Client: An arginine, the second of an adjacent pair on a helix, stands out at this site on the Actinomycetes pilus assembly protein CpaF. What suits an antibody Fv here?

The target sequence is: MPTATSALEVVDGEVRELIRRRGLDPFTDPGPVRLLVRDVVADYSERSMTSALPPIADPESVVRDVLDRVAGFGPLQRWLDDPEVEEIWVK

The starting Fv is: VH: QVQLVQSGAEVKKPGASVKVSCKGSGYSFRYYDMHWVRQAPGQRLEWIGEIGPVKGEAKYNQKFKGRVTLTVDISASTAYMELSSLRSEDTAVYYCAREKGVKGLEIWGQGTLVTVSS VL: DVVMTQSPLSLPVTPGEPASISCRSSQSVNYGSGNNYLNWYLQKPGQSPQLLIYGVSNRASGVPDRFSGSGSGTDFTLKISRVEAEDVGVYYCMQFSPSQTTFGQGTKVEIK

The predicted pose of the binder on its target:
């Protein structure tokens, strides 16, 4: 059975490729990475209107999820949003 | 509106240097790589190099044998290309172009004619 | 170096007829999660190049649907389903890898 590739998987792959190409580090370059993710999501949405790519229902959710994946914050994002868990940010 | 505006035409003698500027507006300059491409009369487009403003790191086409230097001034939203030891075959229109993710070179400057003649 | 080879180099067309331009790369232009970094540009007389197609088959904003791109591996094609007078100019394919960007020789499309 062929596995359908999700919009999240496509965007995540494109973002990681461009991070590598531009020599960015999601930890030390969070601003540039955030803008890159937004650009890729916007471009993906344009492509999905004229191709077989799965559409994005909630662009901001995809941006957040990709940022979490790329920054390595996935399951730990809730911890990083907690003001009492500042030690992780300092390291 | 995203726009790249280049400095005006230059006439140079062989052996001199030229520095072409490219000012970006309508976008966050620091977050997008800038490329330089030239086109000699009747010839194909030829990539010169690229520079990433965040790191200030440049990549160059080896053909130019260390004669080209790419720089940026983030505070002025301006990229520069300097080509030294000019030869008559360096006569060309020089373009800057902004890379945008998977779209590559999406927005181009108007071009700067550099004429090298004795 | 990645060499991009276009054919034909000159393409006289009659308005209303289809046109097809081939681009071949000396090596794969895919360096990631399935993306082929292959673009097509049109340079109209006296103008800067303008992006037509990116990522093999995606039309840039404002580009008419008579333009389409296809291909895989090292062989790529730009098609114009019905050529119009404003389509004259030189068409370039381009690849951009992590280390270099290279263009094809160009295909001059002109009304015959």
């Amino acid at each position: 059975m062929p596995t359908a590739t999700s919009a999240l998987e496509v965007v995540d792959g494109e973002v990681r490729e461009l991070i590598r190409r531009r020599g960015l580090d999601p930890f030390t370059d969070p601003g540039p990475v955030r803008l890159l993710v937004r650009d890729v999501v916007a471009d993906y949405s344009e492509r999905s209107m004229t191709s077989a790519l799965p559409p994005i229902a909630d662009p901001e959710s995809v941006v957040r999820d990709v940022l979490d994946r790329v920054a390595g914050f996935g399951p730990l994002q809730r911890w990083l949003d907690d003001p009492e868990v500042e030690e992780i940010w300092v390291k | 509106q995203v726009q790249l505006v280049q400095s005006g035409a230059e006439v140079k003698k062989p052996g001199a240097s030229v520095k072409v500027s490219c000012k970006g507006s309508g976008y966050s300059f620091r977050y997008y790589d800038m490329h330089w491409v030239r086109q000699a009369p009747g010839q194909r487009l030829e990539w010169i190099g690229e520079i990433g403003p965040v790191k200030g790191e440049a990549k160059y086409n080896q053909k130019f044998k260390g004669r080209v230097t790419l720089t940026v001034d983030i505070s002025a939203s301006t990229a520069y290309m300097e080509l030294s030891s000019l030869r008559s075959e360096d006569t060309a229109v020089y373009y800057c172009a902004r890379e945008k993710g998977v779209k590559g070179l999406e927005i181009w400057g108007q071009g700067t004619l550099v004429t090298v003649s004795s | 170096d990645v060499v991009m080879t276009q054919s034909p180099l000159s393409l006289p067309v009659t308005p209303g007829e289809p046109a097809s331009i081939s681009c071949r790369s000396s090596q794969s232009v895919n360096y990631g999660s399935g993306n082929n970094y292959l673009n097509w540009y049109l340079q109209k007389p006296g103008q800067s190049p303008q992006l037509l197609i990116y990522g093999v088959s995606n039309r840039a904003s404002g580009v008419p649907d008579r333009f389409s791109g296809s291909g895989s591996g090292t062989d790529f094609t730009l098609k114009i389903s019905r050529v119009e007078a404003e389509d004259v100019g030189v068409y370039y394919c381009m690849q951009f890898s992590p280390s270099q960007t290279t263009f094809g020789q160009g295909t001059k499309v002109e009304i015959k």

Consultant: Every structure I describe, and every gain, loss or lack of change, is a computed estimate rather than a measurement. Numbering is sequential along each chain. Antibody residues carry VH or VL, and all others belong to the target.

Client: What about VH lysine 55 to serine with VH lysine 103 to histidine?

Consultant: Predicted binding is reduced, so the start remains our reference, the best design so far. Neither has a reliable placement on the target. Losing positive charge may hurt against this acidic protein, but no contacts confirm that.

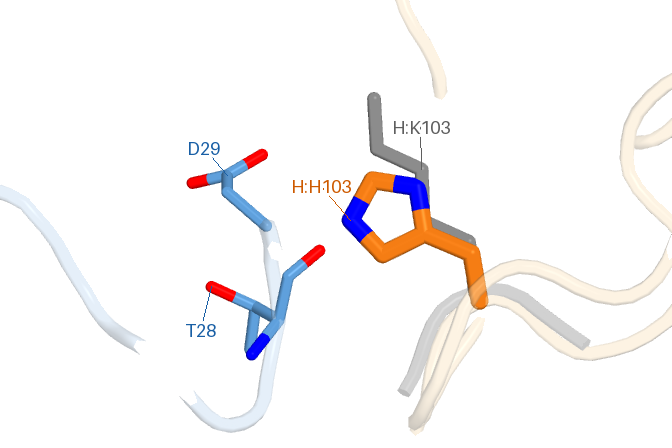
VH lysine 103 to histidine is overlaid near Thr28 and Asp29, with the old side chain gray, the new orange and target residues blue. Dashes in these pictures mark polar contacts in a single prediction; some don't hold up in repeat predictions, and the text doesn't count them.

Client: And VL serine 33 to asparagine with VL tyrosine 37 to arginine?

Consultant: The calculation disfavors this pair. Both lie in CDR-L1, but the binding geometry remains uncertain, and I cannot blame either individually.

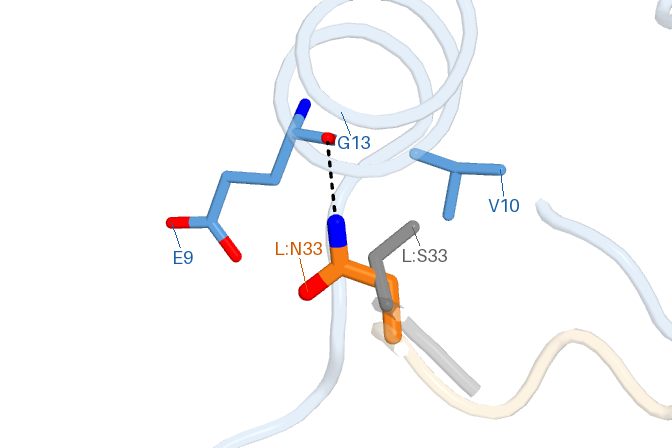
VL serine 33 to asparagine is overlaid near Glu9, Val10 and Gly13.

Client: How does VH valine 102 to lysine fare?

Consultant: Computed binding goes down. A compact hydrophobic side chain in CDR-H3 becomes long and charged, though there are no dependable contacts to explain the loss.

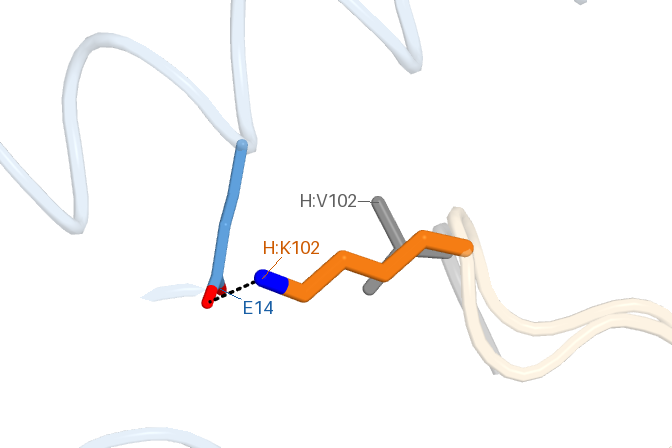
VH valine 102 to lysine is overlaid beside Glu14.

Client: What about VH tyrosine 31 to serine?

Consultant: Predicted binding is essentially unchanged. Removing this CDR-H1 ring leaves the complex unresolved, and the reference stays.

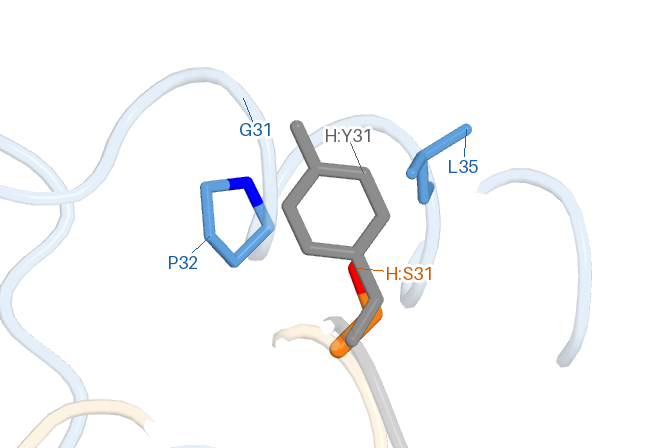
VH tyrosine 31 to serine appears with Gly31, Pro32 and Leu35.

Client: And VL glycine 32 to alanine?

Consultant: This design is expected to be a stronger binder and becomes the reference. The Fv now has a credible placement, yet the CDR-L1 alanine makes no consistent target contact. It may act indirectly, since alanine restricts a backbone more than glycine does.

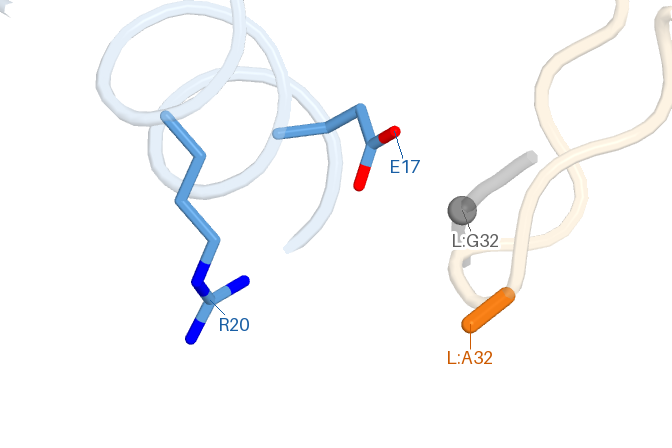
VL glycine 32 to alanine appears with Glu17 and Arg20.

Client: With that alanine in place, what does VH aspartate 33 to leucine do?

Consultant: Computed binding holds level, so aspartate stays. In CDR-H1 it only grazes Arg22, whereas leucine rests against that residue. Better packing may be offset by losing a complementary charge.

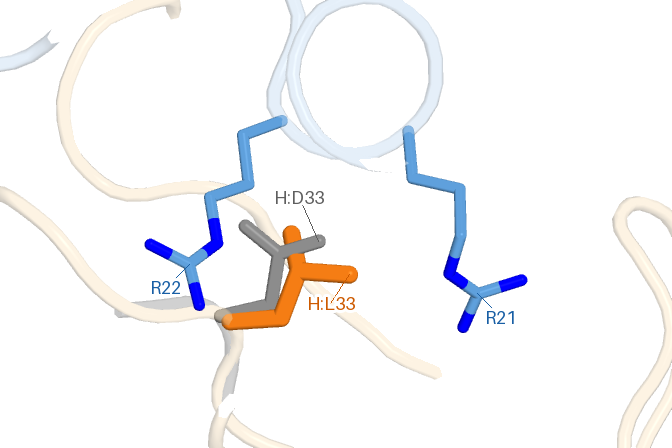
VH aspartate 33 to leucine is overlaid near Arg21 and Arg22.

Client: What of VH tyrosine 31 to serine together with VL serine 33 to tyrosine?

Consultant: They roughly tie with the reference by the score, and neither is kept. VH position 31 trades packing against Pro32 and Leu35 for a backbone hydrogen bond to Arg22. VL Tyr33 lies against Glu9 and Gly13, where serine only brushes Gly13. Meanwhile, VH Val102 loses its packing with Asp43, and VL Tyr37 with Glu17, so gains and losses plausibly cancel.

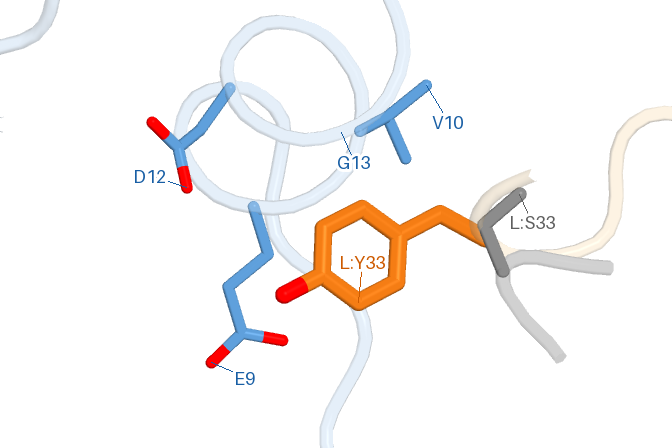
VL serine 33 to tyrosine is overlaid near Glu9, Val10, Asp12 and Gly13.

Client: And VL tyrosine 37 to threonine?

Consultant: The calculation has no real preference, and tyrosine remains. Its ring leans on Glu17, while the shorter threonine makes no lasting contact, suggesting that this packing is dispensable.

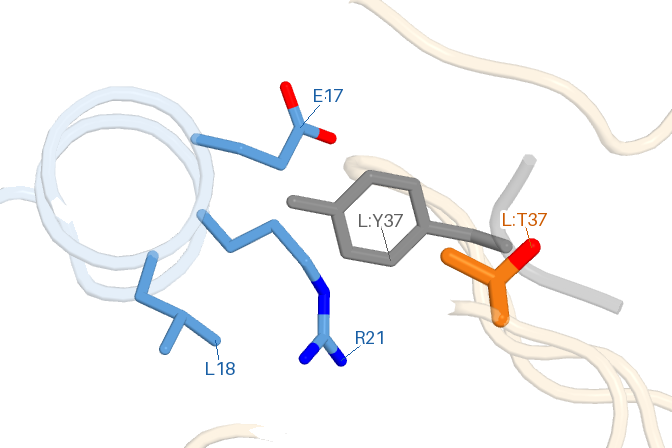
VL tyrosine 37 to threonine appears with Glu17, Leu18 and Arg21.

Client: How about VL serine 33 to proline?

Consultant: That is expected to be a weaker binder and is dropped. Serine hardly meets Gly13, yet with proline the whole placement becomes uncertain. Proline restricts the backbone and lacks an amide hydrogen, so it may distort CDR-L1.

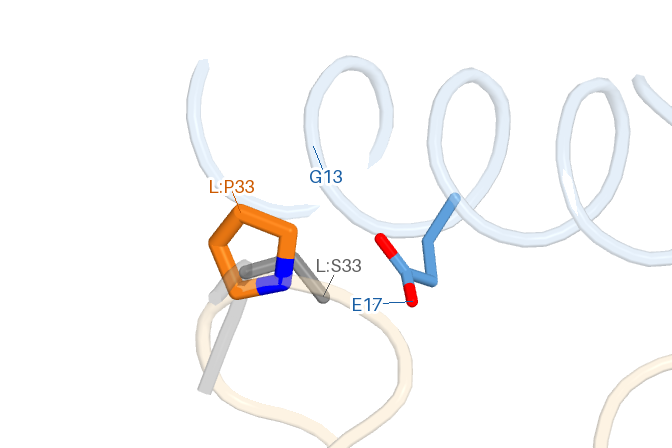
VL serine 33 to proline is overlaid near Gly13 and Glu17.

Client: What happens with VH glycine 101 to asparagine and VL asparagine 58 to tyrosine?

Consultant: Predicted binding is greatly improved, and both enter the reference. In CDR-H3, glycine scarcely reaches Leu18, while asparagine fits against Leu18 and Val40 and hydrogen bonds to Arg22. In CDR-L2, tyrosine keeps the old packing with Arg47 and adds Ser51 and Leu53.

Around Asp43, VH Lys100 gains a salt bridge, VH Val102 loses its packing, and VL Tyr54 loses both packing and a hydrogen bond. The larger side chains probably fill unused space, but their contributions cannot be separated.

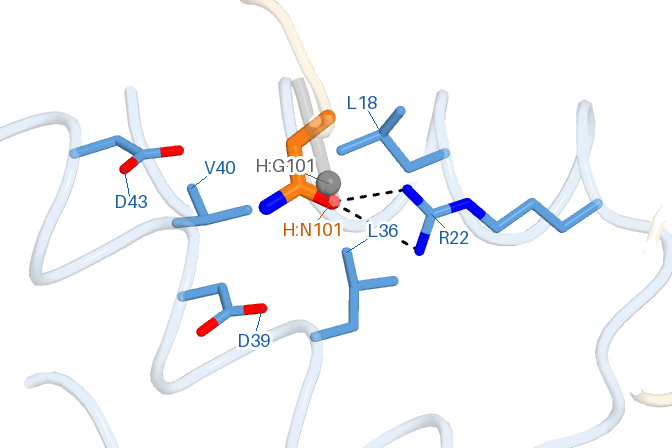
VH glycine 101 to asparagine appears with Leu18, Arg22, Leu36, Asp39, Val40 and Asp43.

Client: And VL asparagine 30 to glutamate with VL phenylalanine 96 to glycine?

Consultant: Computed binding goes down sharply, so the reference stands. VL Asn30 has no stable target contact, but the backbone of VL Phe96 hydrogen bonds to Arg21, and the new design cannot be placed reliably. Glycine may loosen CDR-L3, or glutamate may be repelled by the acidic target.

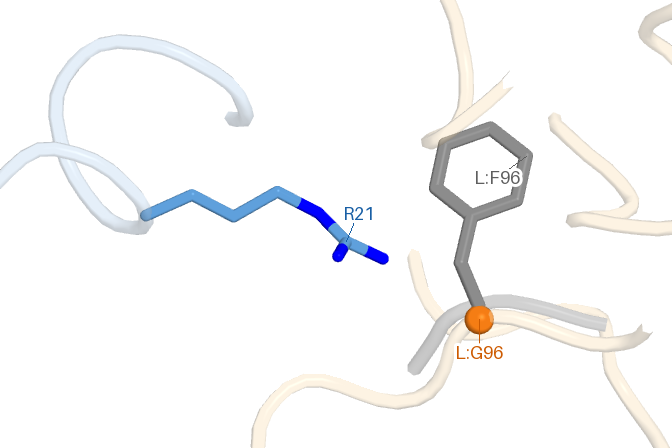
VL phenylalanine 96 to glycine is overlaid beside Arg21.

Client: What about VH glutamate 99 to aspartate?

Consultant: It is far superior by the score and becomes the reference. Glutamate skims Leu18 and Arg22, while aspartate has no persistent target contact. Elsewhere, VH Asp33 gains packing and a salt bridge with Arg22, and VH Asn101 reaches Leu36, although VH Tyr32 loses its packing with Asp39 and VL Tyr58 with Ser51. Shortening this CDR-H3 acid by one methylene may let its neighbors settle around Arg22.

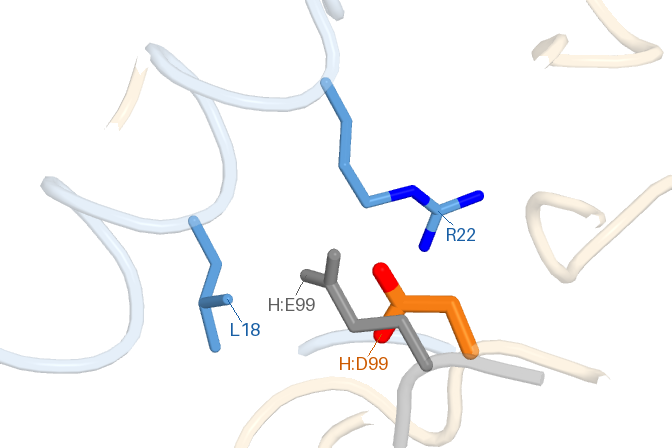
VH glutamate 99 to aspartate appears with Leu18 and Arg22.

Client: And VL serine 97 to alanine?

Consultant: Predicted binding is about the same, so serine stays. Its backbone hydrogen bond to Arg21 gives way to a glancing contact. In possible compensation, VH Asp99 forms a salt bridge with Arg21, and backbone hydrogen bonds link VH Asn101 to Arg21 and VL Ser33 to Glu17.

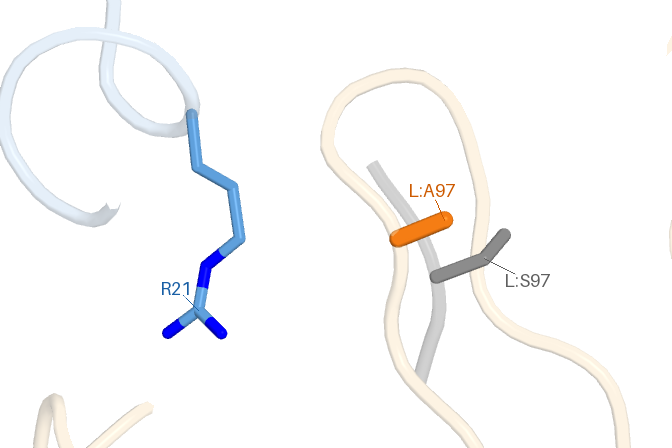
VL serine 97 to alanine appears beside Arg21.

Client: How does VL asparagine 35 to phenylalanine do?

Consultant: It is neither favored nor disfavored by the calculation, and is not adopted. Asparagine just brushes Glu14, whereas the ring covers Glu14 and Arg47. VH Tyr32 regains Asp39, and VL Ser33 packs and hydrogen bonds with Glu17. However, VH Lys100 loses its packing and salt bridge with Asp39, and VH Val102 leaves Val40, which may cancel the gains.

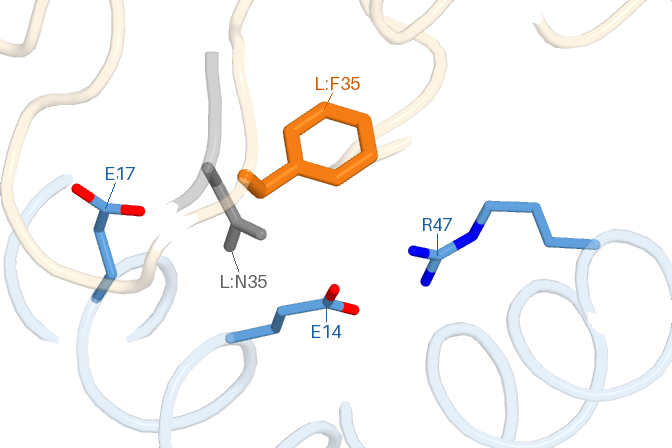
VL asparagine 35 to phenylalanine appears with Glu14, Glu17 and Arg47.

Client: What about VL tyrosine 31 to histidine with VL tyrosine 54 to aspartate?

Consultant: This design is expected to be a much weaker binder and is set aside. Histidine packs and hydrogen bonds with Glu17, where tyrosine only grazes Glu17 and Arg21. But the framework residue VL Tyr54 rests on Arg47, and aspartate holds no target contact. Packing also disappears between VH Val54 and Pro32, VH Lys100 and Asp39, and VL Tyr58 and Leu53. Swapping a ring for an acid near Asp43 is a plausible cause, though neither replacement is isolated.

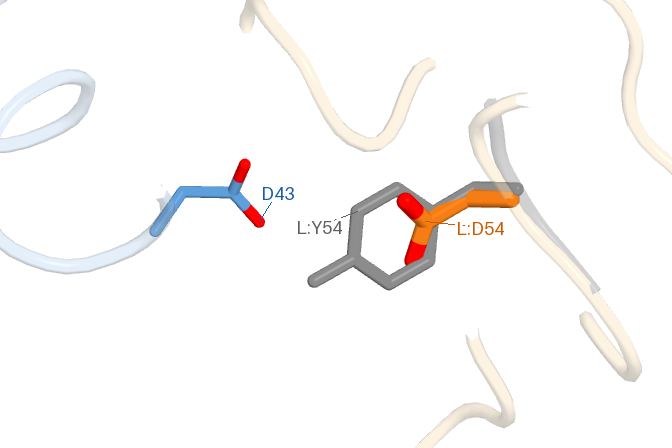
VL tyrosine 54 to aspartate is overlaid near Asp43.

Client: Which design is best overall?

Consultant: The one combining VL glycine 32 to alanine, VL asparagine 58 to tyrosine, VH glycine 101 to asparagine and VH glutamate 99 to aspartate. Its predicted binding is greatly improved over the start, and its interface is confidently modelled.

Its sequence is: VH: QVQLVQSGAEVKKPGASVKVSCKGSGYSFRYYDMHWVRQAPGQRLEWIGEIGPVKGEAKYNQKFKGRVTLTVDISASTAYMELSSLRSEDTAVYYCARDKNVKGLEIWGQGTLVTVSS VL: DVVMTQSPLSLPVTPGEPASISCRSSQSVNYASGNNYLNWYLQKPGQSPQLLIYGVSYRASGVPDRFSGSGSGTDFTLKISRVEAEDVGVYYCMQFSPSQTTFGQGTKVEIK

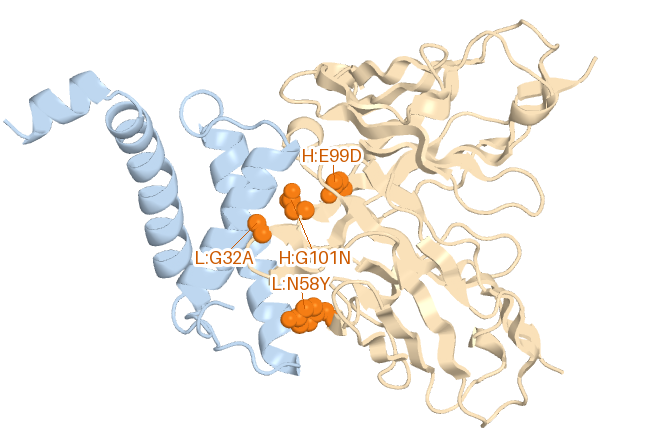
The whole complex shows the target in pale blue and the binder in pale orange, with side chains that differ from the start as orange spheres.

Client: So what does this target want from a binder?

Consultant: The predictions favor polar partners for its paired arginines. Arg22 takes a salt bridge from VH Asp33 and hydrogen bonds from VH Asn101 and the VH Tyr31 backbone, with the shorter acid preferred at VH position 99. VH Asn101 also fits against Leu18 and Leu36 and hydrogen bonds to Asp39. Arg21 meets the backbone of VL Phe96 and VL Ser97.

For the acidic patches, the favored model uses lysines: VH Lys55 with Asp29, VH Lys100 with Asp39, and VH Lys103 with Asp43 and Glu46. It places VH Val102 against Val40, and aromatic rings at VL positions 54 and 58 against Arg47, the latter also reaching Leu53. Alanine is preferred to glycine at VL position 32, even without steady contact.

The predictions argue against proline at VL position 33 and lysine at VH position 102. From paired replacements only, they also caution against removing VL Tyr54, VL Phe96, or VH Lys55 and VH Lys103. Extra aromatic contact from CDR-L1 brings no computed gain in these designs, so weigh each new contact against those it displaces.